The target is a CRP/FNR family transcriptional regulator from Oscillospiraceae.

Target sequence: MSAMPLSSPWIMQNINLWDCVTGGASLESYEREEIIYEQGEQMDCVYVVKCGRVRLSSVGCGGNEQIFMFMEQGSMFGETDFYERGLRICRATAICKTTLYRVELDDFRRQLEENLDFCHNLMALWSQKLNLLTGRIESLAFTDTYSRCAQVLLNLMEMYGEKVDGGYRIGVEVTHQNIANLVTSTRVTINKIIRRMVQEGLIDRDSRHYVIRDVEGLRKIVGSQYTGSGL

Starting nanobody, numbered sequentially along the chain: QVQLVESGGGLVQAGGSLRLSCAASGFIDDDSWFYWYRQAPGKEREWVAAISYSGSRTRYADSVKGRFTISRDNAKNTVYLQMNSLKPEDTAVYYCNVSQPIDEYSSREYWGQGTQVTVSA

In silico complex, binder last:
């Protein structure tokens, strides 16, 4: 499939991994753009996404958001705060209407102490999060913004792409600012990159939906940045 | 571009009340959320209250629940924070914030310049 080592910024898991803590958990619903918790708040629970999507981020001066990762259905978040003196290390925001299992800290702690399978599942989740962040660091350190943008578009195609005449249409709305946030760049730079990719026949834009016209072209752009040492 | 202007801050005795206002100008998306934050000297900024665009959903920090009420006047594009039973620990600069979606994955936040609330013993 892809020869590219970069991890997707999306965390997706089988929700059944968490049955031991979700079976007794209450449900909370959040509307689009509703903040679930803020950085620095005292944690009182851990969350598992039942349906919907959550972004984990921080917001700097001037309102610029730095997105760390997206939590899709079946994923757990907020659990690392348990080991960070119980304070939320980032903001969590519902991207769409989202329903979460609210896992009480006592139940989470009990499973950590008594359930080896839960611990292995949690360590696997942590490995996935670490690999994602490592890939993001490598991307920032070793690839240019053009390549990172191509990778984001390929990831979006894999997650939300639908076959159409002449390519794949990405079924969710994505703006230049959204891409800029994902690749740690500016909207102006992304606009220039997108214009160039359109001119080169790699992609097209249908209103707020991207259409991938040349998948192999995008893959070659991404591959050219990682052909060296096997990284 | 959204601009926010807070007003209504001042000096009040403990147990008293104040009403803060935040007038918003510019286009506000229906999926936006309005927030009040506060920052005491030497402390990190902390969330206080939230209200959805429609006004149908409100949330409060535990430290203010039952004492503060957030509300919105859609016609005036203004958000209010009614603060009752004020305590000296409520002393802070209060900031209005709008979180507005840019696309399906991200939002942009707009901040006011803040209004000082001082609660004397």
């Amino acid at each position: 499939m892809s020869a590219m080592p970069l991890s997707s910024p999306w965390i997706m898991q089988n929700i059944n991994l968490w049955d031991c803590v979700t079976g007794g958990a209450s449900l909370e619903s959040y509307e689009r753009e509703e903040i679930i918790y803020e950085q620095g708040e005292q944690m009182d629970c851990v969350y598992v996404v039942k349906c919907g999507r959550v972004r984990l981020s921080s917001v700097g001066c001037g309102g610029n958001e730095q997105i760390f990762m997206f939590m899709e259905q079946g994923s757990m978040f907020g659990e690392t705060d348990f080991y960070e003196r119980g304070l939320r290390i980032c903001r969590a925001t519902a991207i769409c209407k989202t329903t979460l299992y609210r896992v009480e800290l006592d139940d989470f702690r009990r499973q950590l102490e008594e359930n080896l399978d839960f611990c292995h599942n949690l360590m696997a989740l942590w490995s996935q999060k670490l690999n994602l962040l490592t890939g993001r660091i490598e991307s920032l350190a070793f690839t240019d913004t053009y390549s990172r943008c191509a990778q984001v578009l390929l990831n979006l195609m894999e997650m939300y792409g639908e076959k159409v005449d002449g390519g794949y249409r990405i079924g969710v709305e994505v703006t230049h600012q959204n891409i800029a946030n994902l690749v740690t760049s500016t909207r102006v730079t992304i606009n220039k990159i997108i214009r160039r990719m359109v001119q080169e026949g790699l992609i097209d834009r249908d209103s707020r939906h991207y259409v991938i016209r040349d998948v192999e072209g995008l893959r070659k752009i991404v591959g050219s940045q990682y052909t060296g040492s096997g990284l | 571009q959204v601009q926010l202007v807070e007003s209504g801050g001042g000096l009040v005795q403990a147990g008293g009340s104040l009403r803060l206002s935040c007038a918003a100008s510019g286009f506000i998306d229906d999926d936006s959320w309005f927030y009040w934050y506060r920052q005491a000297p030497g402390k990190e900024r902390e969330w206080v209250a939230a209200i959805s665009y429609s006004g149908s959903r409100t949330r409060y920090a535990d430290s203010v629940k039952g004492r503060f009420t957030i509300s919105r006047d859609n016609a005036k594009n203004t958000v209010y924070l009614q603060m009752n039973s004020l305590k000296p620990e409520d002393t802070a600069v209060y900031y209005c914030n709008v979180s507005q979606p840019i696309d399906e994955y991200s939002s942009r936040e707009y901040w006011g310049q803040g209004t000082q609330v001082t609660v004397s013993a």

All structures and binding effects here come from computed models of the complex, not from measurements.

What happens if we mutate D to H at position 103 and Y to D at position 105, both in the nanobody's CDR3?

Result: Predicted affinity falls. In the starting design, the backbone of D103 hydrogen-bonds to target R32, and Y105 rests against target W10 and F70. The variant has no reliable placement, perhaps because a charged aspartate suits that aromatic surface poorly. The starting design remains the baseline.

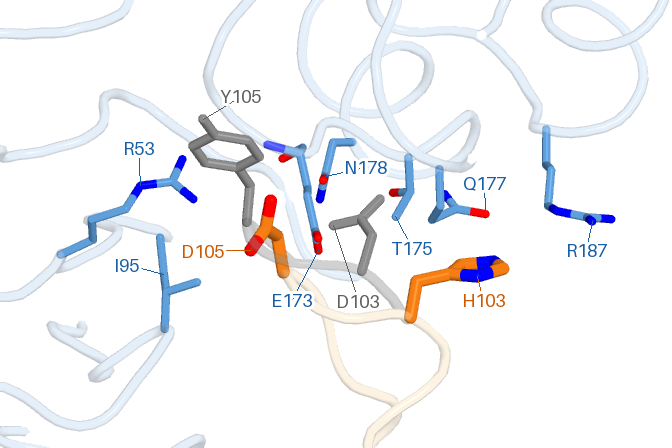
Mutations D103H and Y105D near target R53, I95, E173 and N178, with old side chains gray, new ones orange and target residues blue. Each close-up shows one of several predicted models, with close polar atoms joined by dashes; the description keeps to bonds found in a majority of the models.

How about R to F at position 59 in CDR2, with P to K at position 101 in CDR3?

Result: Predicted binding is much weaker. R59 forms a salt bridge with target E34 and a hydrogen bond to the backbone of target I35, while P101 lies against target E33. Phenylalanine can make neither polar interaction, and lysine lacks proline's rigidity. The variant docks uncertainly and is dropped.

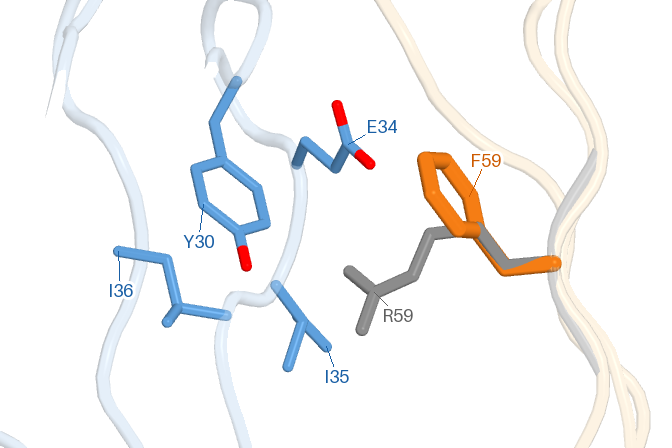
R59F, laid onto the earlier design's pose, with target Y30, E34, I35 and I36.

Suppose we change R to N at position 57 in CDR2 and R to V at position 108 in CDR3?

Result: The pair is predicted to weaken binding, so the baseline stays. R57 reaches the target's S29 backbone, lies along E31 and pairs with E34; R108 hydrogen-bonds to target N64. No dependable pose emerges, plausibly because shorter, neutral residues cannot replace these contacts.

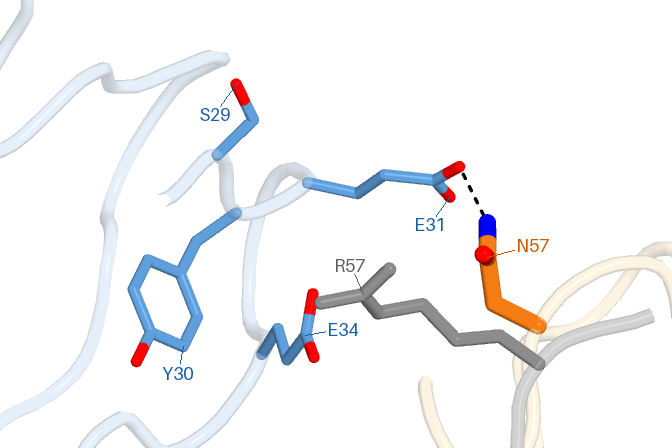
R57N with target S29, Y30, E31 and E34.

What do E to D at position 104 and S to V at position 106 do to CDR3?

Result: The predicted effect is negative, and the pair is set aside. E104 has a salt bridge with target R53, whereas S106 only grazes target E33, R55 and I67. With the variant's position unresolved, either the shorter acid or the branched valine could be responsible.

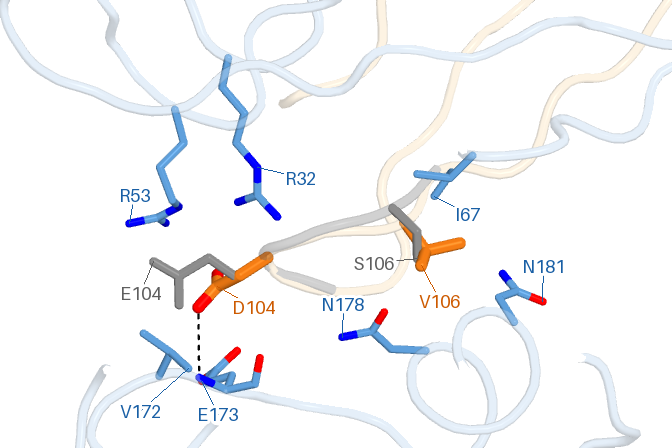
E104D and S106V with target R32, R53, I67, E173 and N178.

And if E to D at position 104 comes with Y to I at position 105?

Result: Predicted affinity rises. D104 leaves target R53 for target V172 and E173, hydrogen-bonding to the latter's backbone despite their like charges. I105 exchanges target W10 and F70 for I95 and N178. Nearby, binder D103 gains contact with target V174, and binder S106 bonds to target N178, although binder Y37 and R57 lose some packing. The loop seems to settle differently, and both mutations enter the baseline.

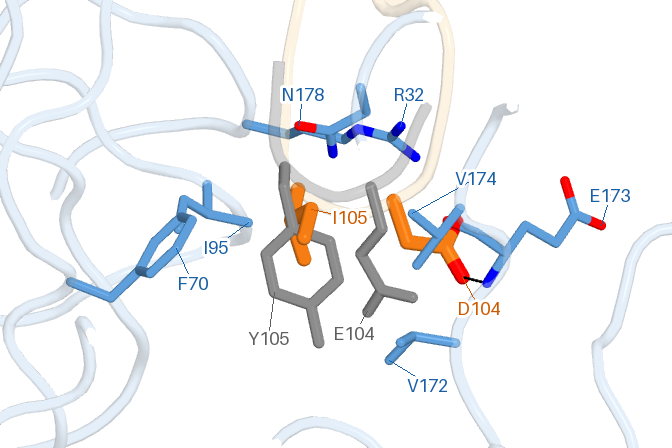
E104D and Y105I with target F70, I95, V172, E173 and N178.

Further along CDR3, what follows from S to R at position 107 and E to L at position 109?

Result: Predicted affinity falls sharply. S107 hydrogen-bonds to target E33 and R55, and E109 pairs with target R91. The model cannot place the variant with confidence. Arginine may crowd the serine's site, and leucine cannot pair with a charge. Neither is kept.

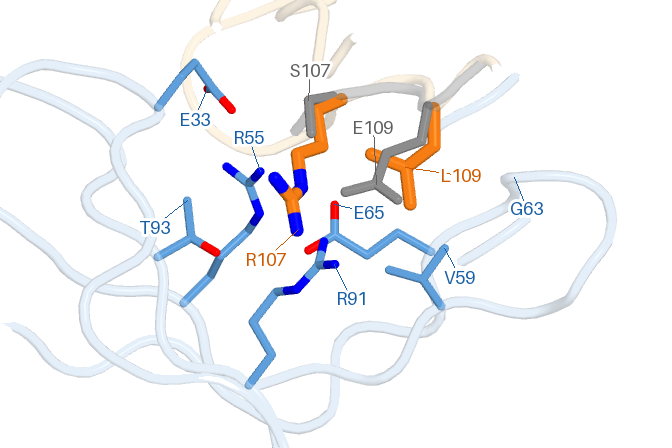
S107R and E109L, laid onto the earlier design's pose, with target E33, R55, E65 and R91.

What if we try W to H at position 33 in CDR1 and I to N at position 105?

Result: This step is predicted to weaken binding greatly. Binder W33 spreads across target E31, E33 and E34 and bonds to the target's R32 backbone; I105 meets target I95 and N178. Both replacements give up nonpolar surface, which may explain why no clear pose is found. The baseline holds.

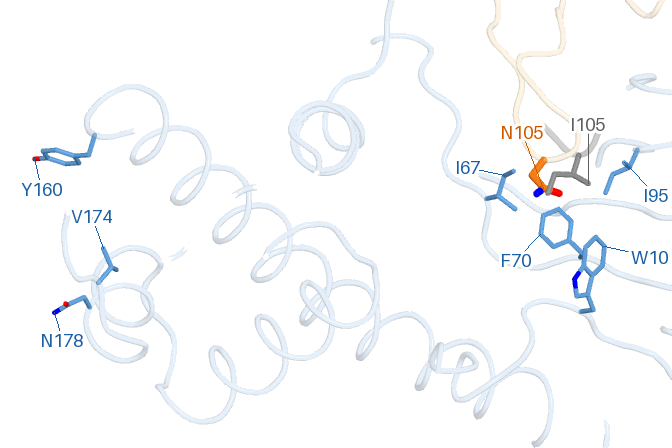
I105N with target W10, F70, I95, V174 and N178.

How does the design respond to R to Q at position 59 and, in CDR3, S to F at position 99?

Result: The predicted effect is strongly negative, and both are discarded. Glutamine cannot keep the salt bridge between R59 and target E34. S99 only brushes target E33, but that need not mean there is room for a ring. The pose is too uncertain to separate these explanations.

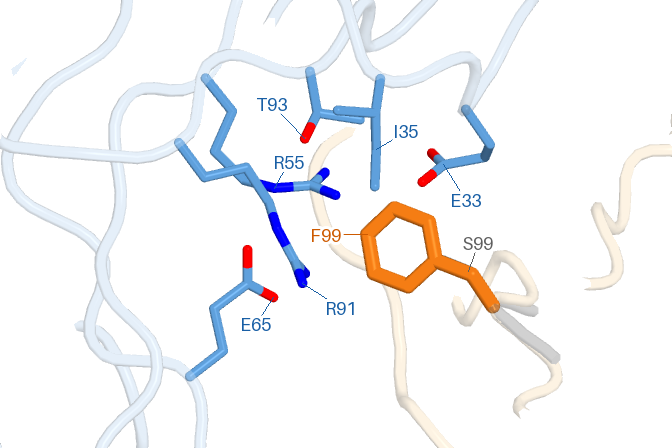
S99F with target E33, I35, R55 and R91.

What comes of D to I at position 103 with S to K at position 106?

Result: Predicted binding is far weaker, leaving the baseline unchanged. D103 now nestles along target E173 to T175 and hydrogen-bonds to T175 and N178; S106 also bonds to target N178. The variant lacks a trustworthy pose. Isoleucine has no polar side-chain atoms for this network, and lysine may be too long.

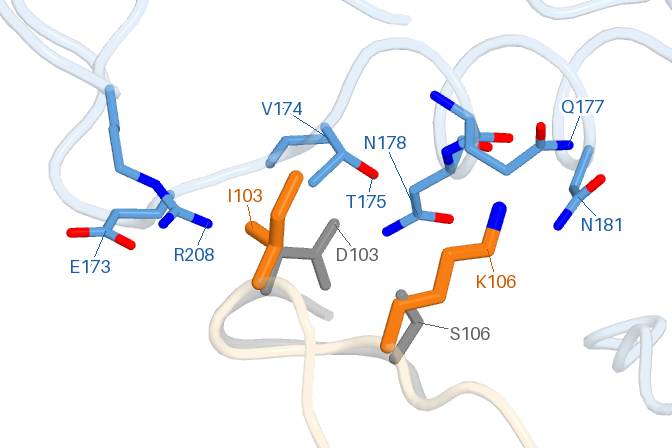
D103I and S106K, laid onto the earlier design's pose, with target E173, V174, T175 and N178.

Consider I to V at position 102 and E to Q at position 109, both in CDR3: which way do they go?

Result: Predicted binding is stronger, and both are carried forward. Residue 102 stays peripheral, skimming target T175 and now R208. Q109 trades the salt bridge with target R91 for a hydrogen bond to target E65, which an amide can donate and a carboxylate cannot. Binder W47 also gains contact with target E38 and E41, and binder D104 pairs with target R32, so the benefit may be spread out.

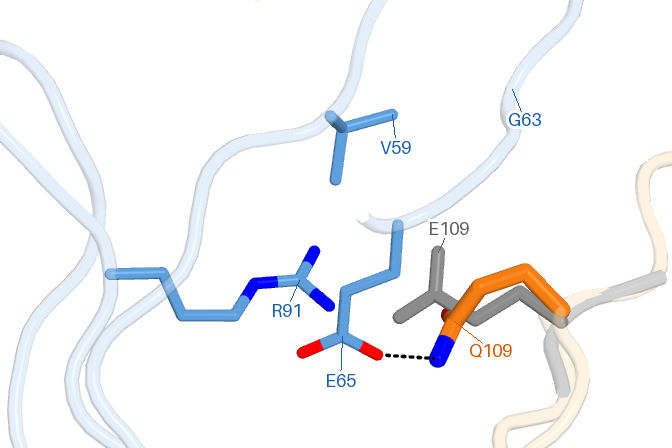
E109Q with target V59, G63, E65 and R91.

What about D to N at position 31 in CDR1, together with S to D at position 107?

Result: Predicted affinity falls a long way, and the pair is rejected. Binder D31 has a salt bridge with target R32 that asparagine cannot make. S107 bonds to target E33, R55 and E65, where aspartate would face like charges from the glutamates. Either could account for the variant's uncertain docking.

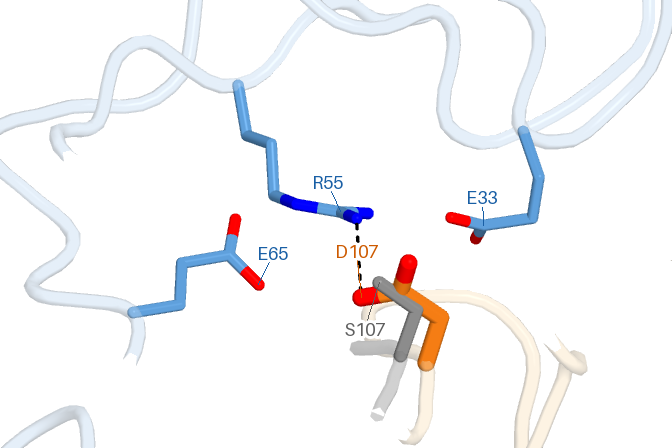
S107D with target E33, R55 and E65.

Neither binder D30 in CDR1 nor S52 in CDR2 steadily contacts the target, so what do D to S at position 30 and S to N at position 52 do?

Result: They are predicted to strengthen binding and join the baseline. S30 still has no steady partner, but the longer N52 hydrogen-bonds to target E31, which binder W33 now also contacts. The new bond is a plausible cause, although shedding an acid could help too.

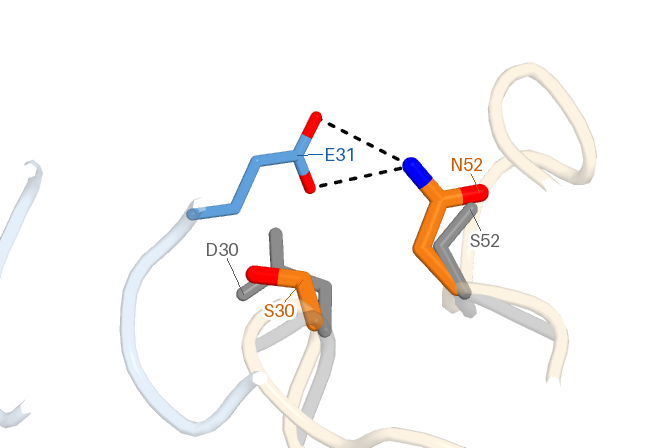
D30S and S52N with target E31.

What does D to S at position 104 do on its own?

Result: The predicted effect is negative. Serine keeps the contacts with target V172 and E173, including the backbone bonds, and removes the like charge beside E173. However, it loses the salt bridge with target R32, which apparently matters more. D104 stays.

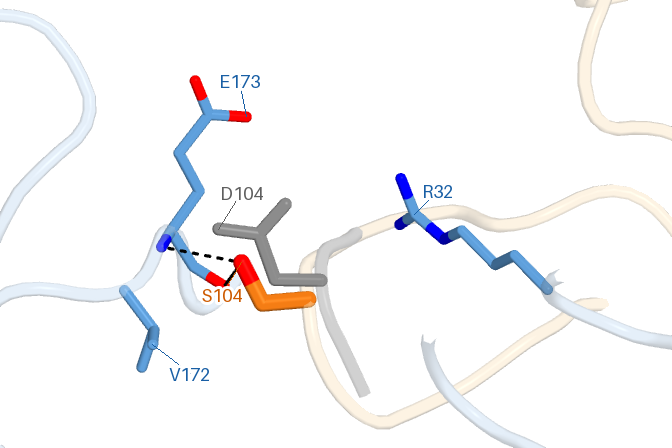
D104S with target R32, V172 and E173.

Suppose we combine I to G at position 105 with S to E at position 106?

Result: Predicted binding is weaker, so neither is adopted. G105 retains the backbone bond to target R55 but loses isoleucine's packing against target F70, V174 and N178. E106 contacts target I67 instead of N178, and binder D103 loses its hold on target R32, E173 and V174. Removing the hydrophobic side chain may loosen the loop.

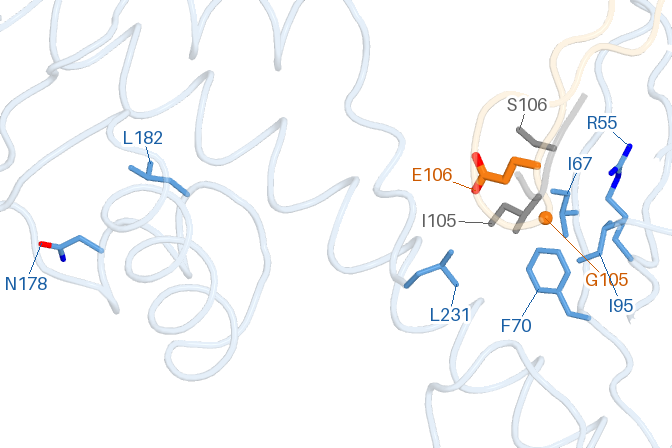
I105G and S106E with target R55, I67, F70 and N178.

And S to G at position 106 alone?

Result: Predicted affinity rises, and G106 enters the baseline. Serine sits against target N178, while glycine only lightly meets target R55 and N178, so the contacts do not explain the gain. Glycine may ease a tight turn, consistent with the poorer showing of the pairs containing valine, lysine or glutamate here.

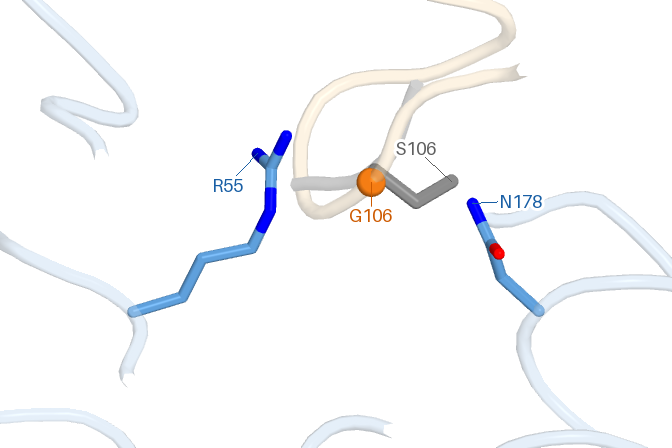
S106G with target R55 and N178.

What happens with R to K at position 57 and P to I at position 101?

Result: The pair is predicted to weaken binding and is not kept. K57 preserves the bond to the target's S29 backbone and the salt bridge with target E34, but loses contact with target E31. I101 meets target R32 and E33 as proline does, and binder I105 gains target L182. The cost may lie in losing arginine's broad tip or proline's stiffness.

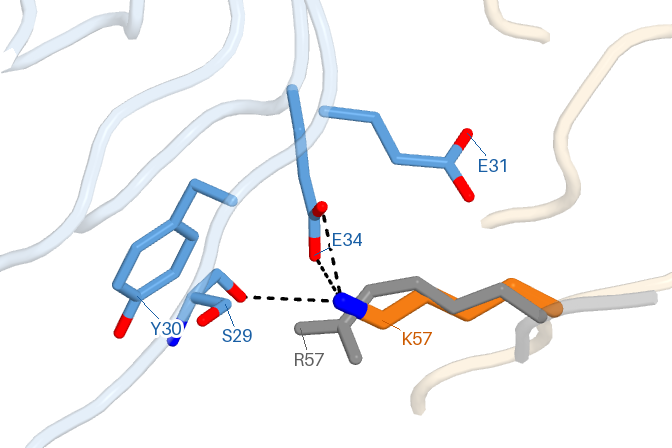
R57K with target S29, Y30, E31 and E34.

How do D to S at position 103 and Q to L at position 109 fare?

Result: Predicted affinity falls, and the baseline stands. S103 keeps bonds to target R32 and N178 and adds the target's E173 backbone, but loses target V174 and T175. L109 leans on target V59, giving up the hydrogen bond that Q109 now makes with target R91. Both positions seem to prefer their existing polar partners.

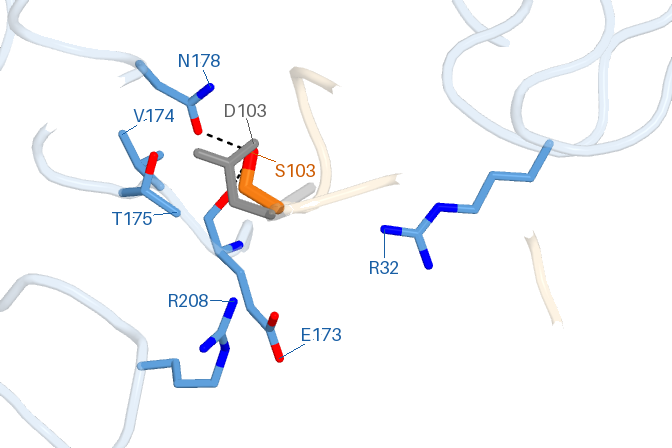
D103S with target R32, E173, V174, T175 and N178.

The best design overall carries D30S, S52N, I102V, E104D, Y105I, S106G and E109Q. Its modelled interface is confident, and its predicted binding is much stronger than that of the starting nanobody.

Final sequence: QVQLVESGGGLVQAGGSLRLSCAASGFIDSDSWFYWYRQAPGKEREWVAAINYSGSRTRYADSVKGRFTISRDNAKNTVYLQMNSLKPEDTAVYYCNVSQPVDDIGSRQYWGQGTQVTVSA

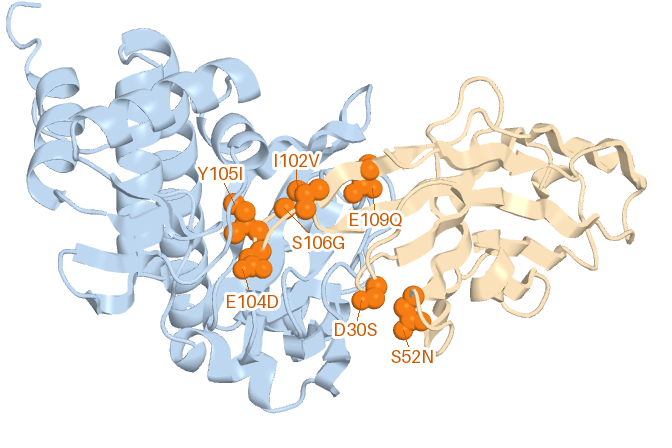
The final complex, with the target pale blue, the binder pale orange and side chains that differ from the start as orange spheres.

So what does this target want from a binder? Along the target's largely acidic stretch from E31 to E38, the predictions favor arginines at binder positions 57 and 59 to pair with target E34, a broad ring at 33, proline at 101 and a hydrogen-bond donor at 52. Binder Y35 and Y37 bond to target I35 and E38, though neither is varied here. Target R32 is the positive exception, met by aspartates at binder positions 31 and 104.

In CDR3, the predictions favor aspartate at 103 for target T175 and N178, hydrophobic isoleucine at 105 against target F70 and V174, and glycine at 106. They also favor a small, neutral serine at 107 among target E33, R55 and E65, and polar glutamine at 109 near target R91.

They disfavor removing those salt bridges, placing polar residues or glycine at 105, adding bulk at 99 or 106, charging 107, and putting hydrophobic residues at 103 or 109. Only the preferences for D104 over serine and G106 over serine rest on single mutations; the others are inferred from paired changes and modelled contacts.